Biochemist: Which surface does this 64-residue minibinder cover? Its target is a Novosphingobium protein containing a type VI secretion spike VgrG3-like C-terminal domain.

Target: MNSIAFNRKPIFDAVRRLLERGFTQAEVEMLDRAIDLALGVIVSSVRRKLGSLSEHFESGGRGPGTVSGGQGDPGGVSYGTYQLSSRTGTAAKFMQAEGSVWARAFGKAVPGGAAFSRVWREVADREPEAFGAAQHAFIERTHYRPVVAGVLKETGLDLDARHQALRDATWSVAVQHGGAARILACAVKETDKRASRNDAAPYDRALLEAIYAHRGAYVLRVANRASATSARTLRSIVKNRYPAELKEALAMLDAG

Starting binder: MDRLERRLADIVRDFFRRYDPEPEVFSASSGILLRAVYPILESQGGITDDQYRRIRDFVEEYIR

The two are predicted to dock like this:
């Protein structure tokens, strides 16, 4: 789809003329990264934004500027819509990649620190669409795309090539679970036993049902090993969120 | 309108030539691109926050 080369030279030439000098290597890298990100945002918009299905379940009203404290949280301070962790290094990885276009605003501030948290909120307040799009692109690259690739390798099914409902279900599983590729691959293998991939609507419906069944079973196994408080939350998610999310995904499928 | 503003509008127009993005997509994509360009130009001592805002606003109007 995006395999047709986008010619970057006119953009570089135009900026170079405004500079009246050559680019440094750091400037070339920054502009390349910004072009990649801007193109990715456009491409995603052509094929309906990923993650709509789970957005209100995942965000909980959180926006790109959300900063959540690390009080008792093993992940430290968590940033943005997807709660990128300071402790696990995820926030730092974002700032080295899609977030790097804002690196100057953060200076030497490090994730988890008060200065970093203040700047995060300021950037999101001033540039909510751009900063939010960068966070979404980071999650797509680091969570969604590897899961799609893993399922394709194991099963031959490209979930990104299926209906938007399946793309969004895949996103929802990938964002929440470290074992996402296994959950999805098991669902694909089960569905293959009882439906044909060439019969798209019946196959996609059966696959959505299998995904949420396998997802639910996985989360219940985690709940059985969890603390009483965590187990109640996990069982509530299986009982309430997953059926509601599946219902919405099936409605997306029926709408075309 | 000075040469800097017209040059930046040309960059954004060329970048979006093949697409007709919705307003929210346009705002996100153009913001990302200009955010990368702004510090490069600022190193020449040339762009205030007000100039950046005006260039962004001009580009959005020019493309629309």
């Amino acid at each position: 789809m995006n395999s047709i080369a986008f010619n970057r030279k006119p953009i570089f030439d135009a900026v170079r003329r405004l500079l009246e000098r050559g680019f440094t290597q750091a400037e070339v890298e920054m502009l390349d990264r910004a072009i990649d990100l801007a193109l990715g945002v456009i491409v995603s918009s052509v094929r309906r934004k990923l993650g709509s299905l789970s957005e209100h379940f995942e965000s909980g009203g959180r926006g790109p500027g959300t900063v959540s404290g690390g009080q008792g949280d093993p992940g430290g301070v968590s940033y943005g819509t997807y709660q990128l962790s300071s402790r696990t290094g995820t926030a730092a990885k974002f700032m080295q990649a899609e977030g790097s276009v804002w690196a100057r605003a953060f200076g030497k501030a490090v994730p988890g620190g008060a200065a970093f948290s203040r700047v995060w909120r300021e950037v999101a307040d001033r540039e909510p669409e751009a900063f939010g799009a960068a966070q979404h692109a980071f999650i797509e690259r680091t969570h969604y795309r590897p899961v799609v690739a893993g399922v394709l390798k194991e099963t031959g099914l490209d979930l990104d090539a299926r209906h938007q409902a399946l793309r969004d279900a895949t996103w929802s599983v990938a964002v929440q679970h470290g074992g996402a590729a296994r959950i999805l691959a098991c669902a694909v293998k089960e569905t293959d036993k009882r439906a044909s991939r060439n019969d798209a609507a019946p196959y996609d419906r059966a696959l959505l049902e299998a995904i949420y069944a396998h997802r639910g079973a996985y989360v219940l196994r985690v709940a059985n090993r969890a603390s009483a408080t965590s187990a109640r939350t996990l069982r509530s998610i299986v009982k309430n969120r997953y059926p509601a999310e599946l219902k919405e995904a099936l409605a997306m499928l029926d709408a075309g | 309108m000075d040469r800097l503003e017209r040059r930046l509008a040309d960059i954004v127009r060329d970048f979006f030539r093949r697409y007709d993005p919705e307003p929210e997509v346009f705002s996100a994509s153009s913001g990302i691109l200009l955010r990368a360009v702004y510090p490069i130009l600022e190193s020449q001592g040339g762009i205030t926050d007000d100039q950046y805002r005006r260039i962004r606003d001009f580009v959005e109007e020019y493309i629309r």

Structural biologist: It covers a largely hydrophobic, helical face running from target Leu18 and Leu19 to Ile42, bordered by charged residues such as Arg104 and Glu127. All structures here, and all verdicts on binding, are computed rather than measured.

Biochemist: What do I11V, V25W and S43W do together?

Structural biologist: Binder Ile11 touches target Ile11 and Ala14, Val25 meets target Val41, Ile42 and Ser45, and Ser43 hydrogen-bonds to target Arg21. Predicted affinity falls sharply. No reliable pose emerges; the tryptophans may be too bulky, but no substitution is isolated.

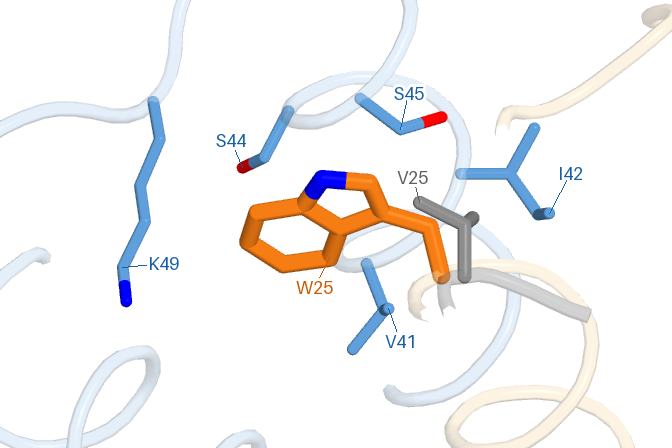
V25W, with the old side chain gray, the new one orange, and target residues including Val41, Ile42 and Ser45 blue. These views use one predicted model apiece and draw its polar contacts as dashes; only those that persist from model to model count as bonds in the text.

Biochemist: And G46K?

Structural biologist: Binder Gly46, in a loop, has no stable contact. This variant ranks far higher and becomes the incumbent, the base for further substitutions. Lysine lies against target Leu18, Leu19 and Glu20, forming a salt bridge with the glutamate. Its hydrocarbon stem and charged tip probably suit this edge of the hydrophobic patch.

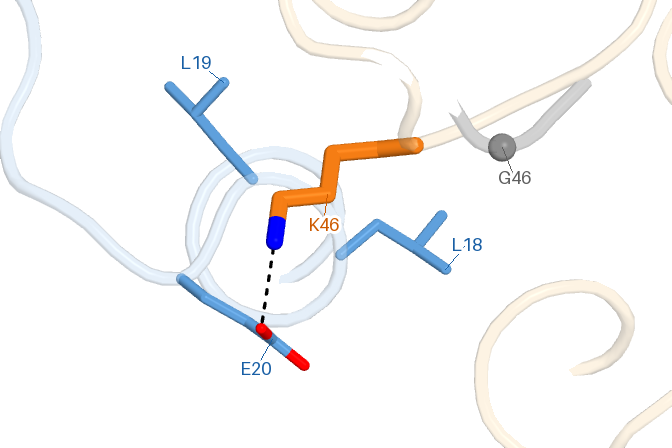
G46K beside target Leu18, Leu19 and Glu20.

Biochemist: What about L33Q with R35W?

Structural biologist: Binder Leu33 touches target Ile11, while Arg35 rests on target Val101 and Trp102 and pairs with Glu127. The variant is much less likely to bind, by the model. Its placement is uncertain, but losing both a hydrophobic side chain and a charge pair could explain the drop.

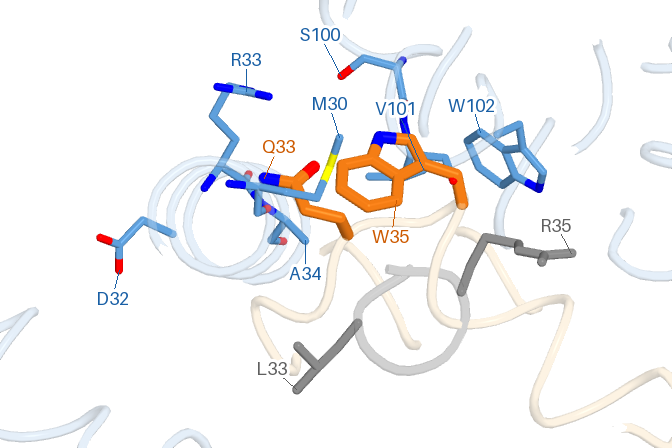
R35W and L33Q overlaid on the earlier pose, near target Ala34, Val101 and Trp102.

Biochemist: How do L4I, L8I and R35K fare?

Structural biologist: Both binder leucines touch target Leu18, and Arg35 pairs with target Glu127. The predicted effect is strongly negative. Lys35 keeps the salt bridge, but Ile4 loses target Arg17, and Ile8 loses target Ala14 and only grazes Leu18. Shape may matter even where chemistry is conserved.

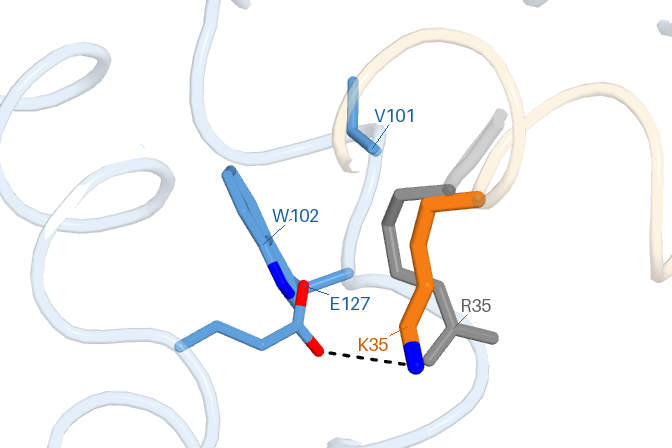
R35K with target Val101, Trp102 and Glu127.

Biochemist: And L33V, R53D and E60V?

Structural biologist: Of these binder residues, only Leu33 has a steady partner, target Ile11. Predicted affinity rises, and all three are carried forward. Val33 meets target Ile35, Asp53 forms a salt bridge with target Arg126, and Val60 makes no lasting contact. The charge reversal plausibly helps, though its share is unknown.

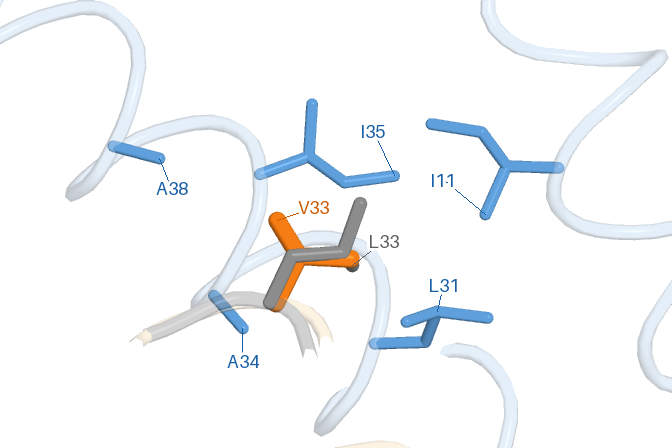
L33V among target Ile11, Leu31 and Ile35.

Biochemist: What does A28Q do?

Structural biologist: Binder Ala28 sits against target Glu129. The variant ranks lower. Glutamine keeps that contact and adds target Ala133, so the contacts alone don't explain the decline.

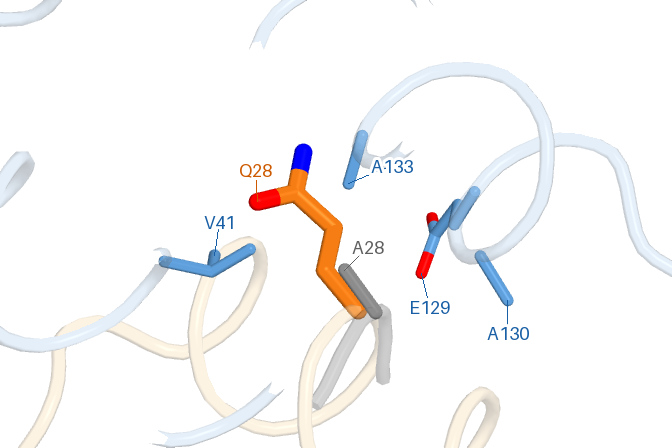
A28Q near target Glu129 and Ala133.

Biochemist: What about V37A, L41N and E42Y?

Structural biologist: Binder Val37 and Leu41 together cover target Val15, Leu18 and Leu19, and Glu42 pairs with target Arg104. The combination is predicted to destabilize the complex greatly. It yields no trustworthy pose, perhaps because it strips away hydrophobic cover and a salt bridge at once.

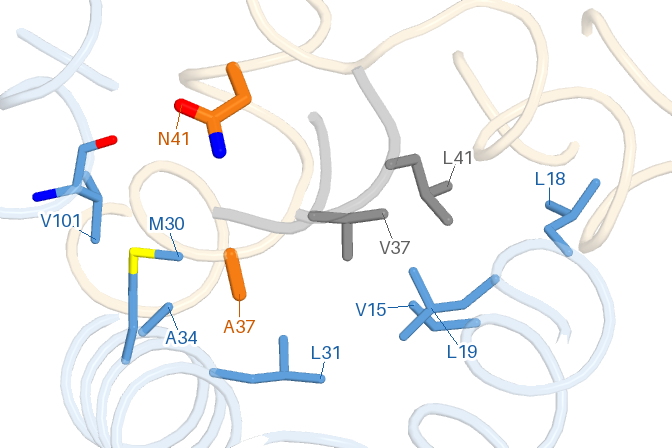
L41N and V37A overlaid on the earlier pose, near target Val15, Leu18 and Leu19.

Biochemist: And S29A with P39V?

Structural biologist: Binder Ser29 lies against target Ala38 and Ile42, and Pro39 against target Arg104. The predicted effect is positive, making this the incumbent. Ala29 keeps the same neighbors, while Val39 touches target Met30 and makes a backbone hydrogen bond to Arg104. Alanine may suit the nonpolar site, and removing proline may relax the helix.

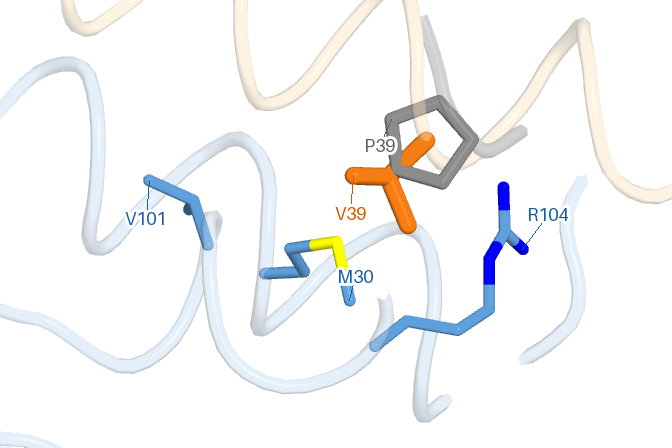
P39V with target Met30, Val101 and Arg104.

Biochemist: What happens with R7N and Y19F?

Structural biologist: Binder Arg7 is near the like-charged target Arg17, and Tyr19 contacts target Phe6, Leu39 and Ile42. Predicted affinity is about level, so the incumbent stays. Asn7 hardly reaches the target, and Phe19 retains the ring's contacts, suggesting the hydroxyl is dispensable.

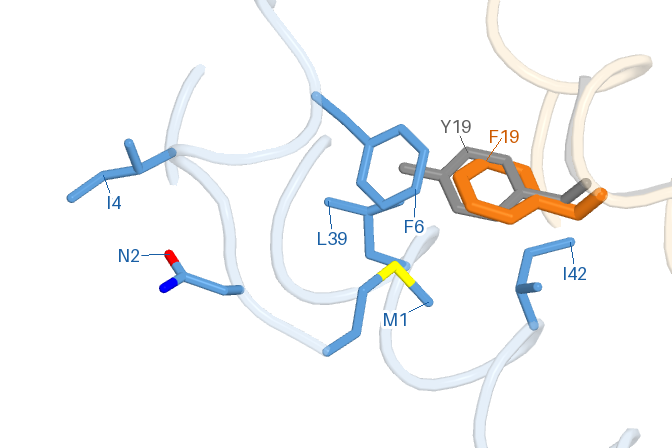
Y19F near target Phe6, Leu39 and Ile42.

Biochemist: How about L8M, A28R and E42L?

Structural biologist: Binder Leu8 touches target Ala14 and Leu18, Ala28 meets target Glu129, and Glu42 pairs with target Arg104. The variant ranks far lower. Met8 adds target Val15 and Arg28 pairs with target Glu129, but Leu42 cannot keep its predecessor's salt bridge. That loss, or crowding at binder position 28, may outweigh the gains.

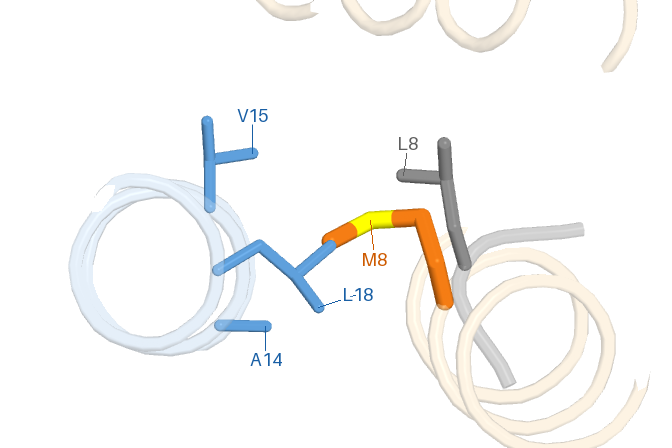
L8M beside target Ala14, Val15 and Leu18.

Biochemist: And I11L with K46G?

Structural biologist: Binder Ile11 rests on target Pro10 and Ile11, and Lys46 spans target Leu18 to Glu20. Predicted affinity falls steeply. Leu11 keeps only target Pro10, and Gly46 loses the lysine's contacts. Undoing the earlier loop gain is the likely cause, though I11L may contribute.

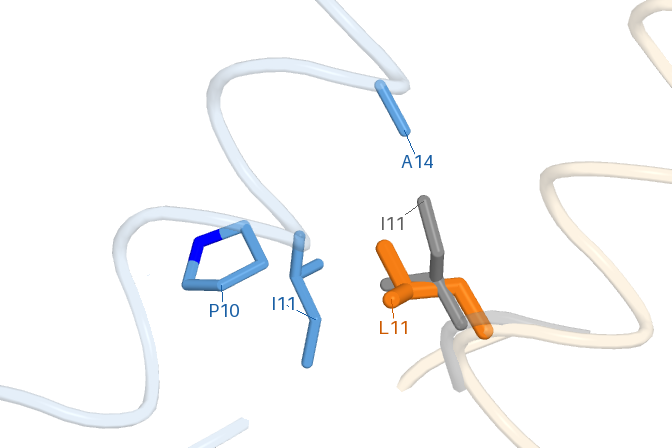
I11L with target Pro10, Ile11 and Ala14.

Biochemist: What does F15W do?

Structural biologist: Binder Phe15 nestles among target Phe6, Arg8, Ile11, Ile35 and Leu39. By the model, this variant is less likely to bind. Tryptophan gains target Asn7 but loses Phe6 and Leu39, so the larger ring seems a poorer fit for this hydrophobic pocket.

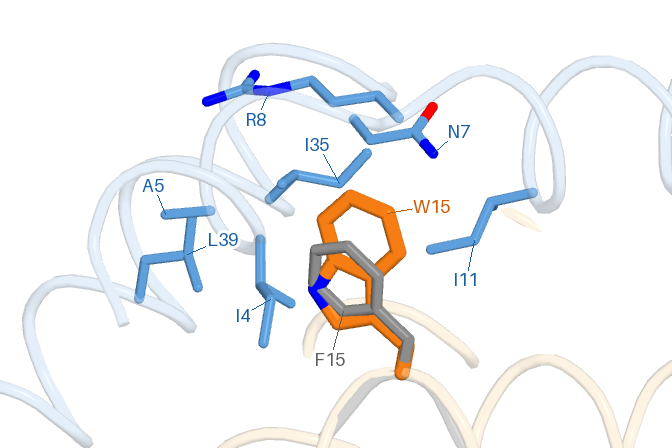
F15W among target Asn7, Arg8, Ile11 and Ile35.

Biochemist: And L8K, R18L and Y19W?

Structural biologist: Binder Leu8 covers target Ala14 and Leu18, while Arg18 and Tyr19 share target Phe6. These substitutions are predicted to destabilize the complex severely. Lys8 and Leu18 make no steady contact, and Trp19 trades the tyrosine's partners for target Val46. Charge at a hydrophobic site and a bulkier ring may dislodge the first helix.

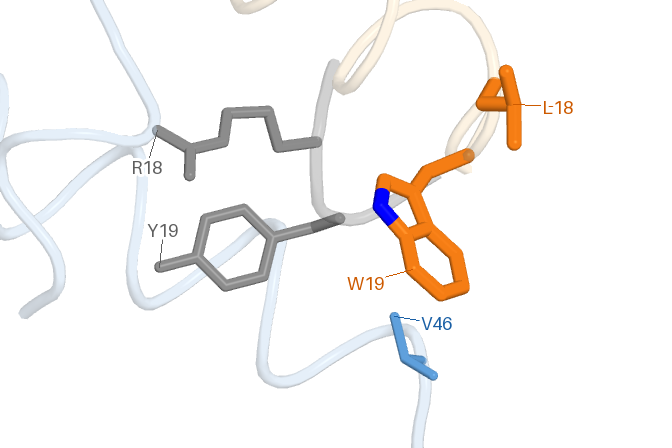
Y19W and R18L with target Val46, the old binder overlaid on the new pose.

Biochemist: What about E5M and V25K?

Structural biologist: Binder Glu5 only brushes target Leu18, and Val25 touches target Ile42 and Ser45. The predicted effect is roughly neutral, and neither is kept. Met5 settles on target Leu18 while Lys25 loses target Ile42, possibly an even trade.

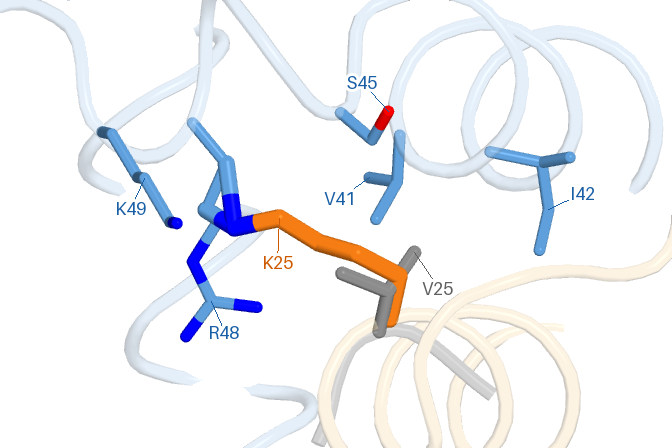
V25K near target Val41, Ile42 and Ser45.

Biochemist: How do E24D and R35P fare?

Structural biologist: Binder Glu24 skims target Glu129. Arg35 hydrogen-bonds to the backbone of target Val101, besides meeting Trp102 and Glu127. The variant ranks far lower. Asp24 remains marginal, and Pro35 merely touches target Val101. Proline removes the polar interactions and probably strains the helix.

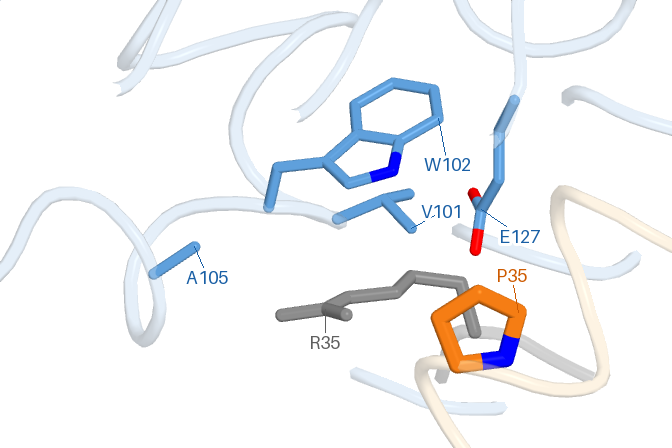
R35P with target Val101, Trp102 and Glu127.

Biochemist: And Y19L, I32M and Y52R?

Structural biologist: Binder Tyr19 contacts target Phe6, Leu39 and Ile42; Ile32 sits among target Ala34, Leu37, Ala38 and Ala130; Tyr52 hydrogen-bonds to target Glu127. Predicted affinity falls a long way. Leu19 loses target Leu39, Met32 shifts toward target Glu98 and Val101, and Arg52 disengages. Any of these could contribute.

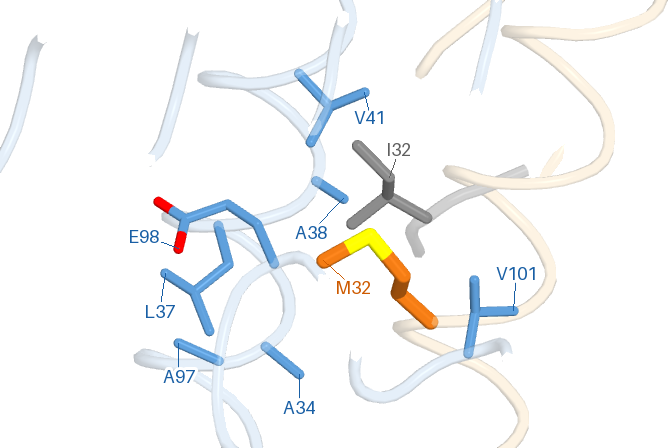
I32M among target Leu37, Ala38, Glu98 and Val101.

Biochemist: What about R18K with Y19L?

Structural biologist: Binder Arg18 and Tyr19 both touch target Phe6. The variant ranks about the same, leaving the incumbent in place. Lys18 loses contact, while Leu19 meets target Met1, Phe6 and Ile42. Leucine seems tolerated here, which points to I32M or Y52R in the previous variant.

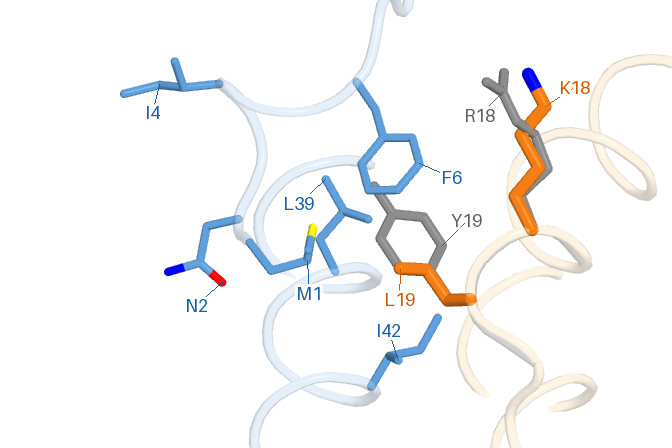
Y19L and R18K near target Met1, Phe6 and Ile42.

Biochemist: Which design ranks highest overall?

Structural biologist: The incumbent carrying S29A, L33V, P39V, G46K, R53D and E60V. It ranks far above the start, with a confidently predicted interface.

Its sequence: MDRLERRLADIVRDFFRRYDPEPEVFSAASGIVLRAVYVILESQGKITDDQYDRIRDFVVEYIR

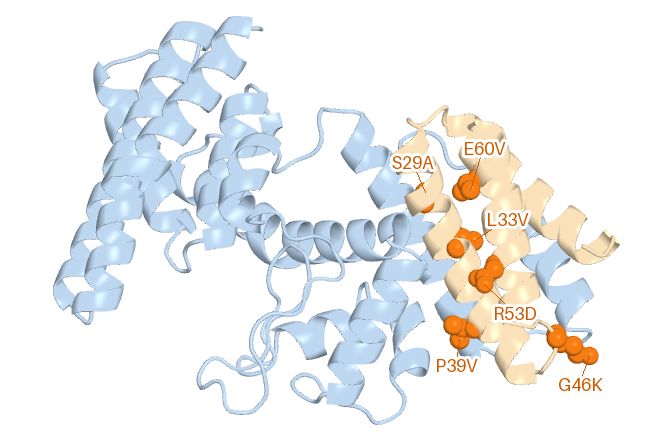
The final complex, with the target pale blue, the binder pale orange and side chains that differ from the start as orange spheres.

Biochemist: So what does this target want from a binder?

Structural biologist: The predictions favor a closely fitted hydrophobic center. On the binder's first helix, Leu4 and Leu8 cover target Leu18, and Phe15 fills the pocket by target Ile11 and Leu39. On the second, Ile32 sits by target Ala34, while Val37 and Leu41 cover target Val15. Binder position 19 appears to accept tyrosine, phenylalanine or leucine, and alanine suits 28 and 29.

Around that center, they favor complementary polar groups: binder Lys46 with target Glu20, Arg35 and Tyr52 with target Glu127, Glu42 with target Arg104, and Asp53 with target Arg126. Of these, only the lysine's benefit is shown in isolation.

They disfavor tryptophan at binder position 15 and glutamine at 28. Less certainly, because those substitutions come in groups, they argue against replacing binder Arg35 or putting polar residues at 8, 33 or 41.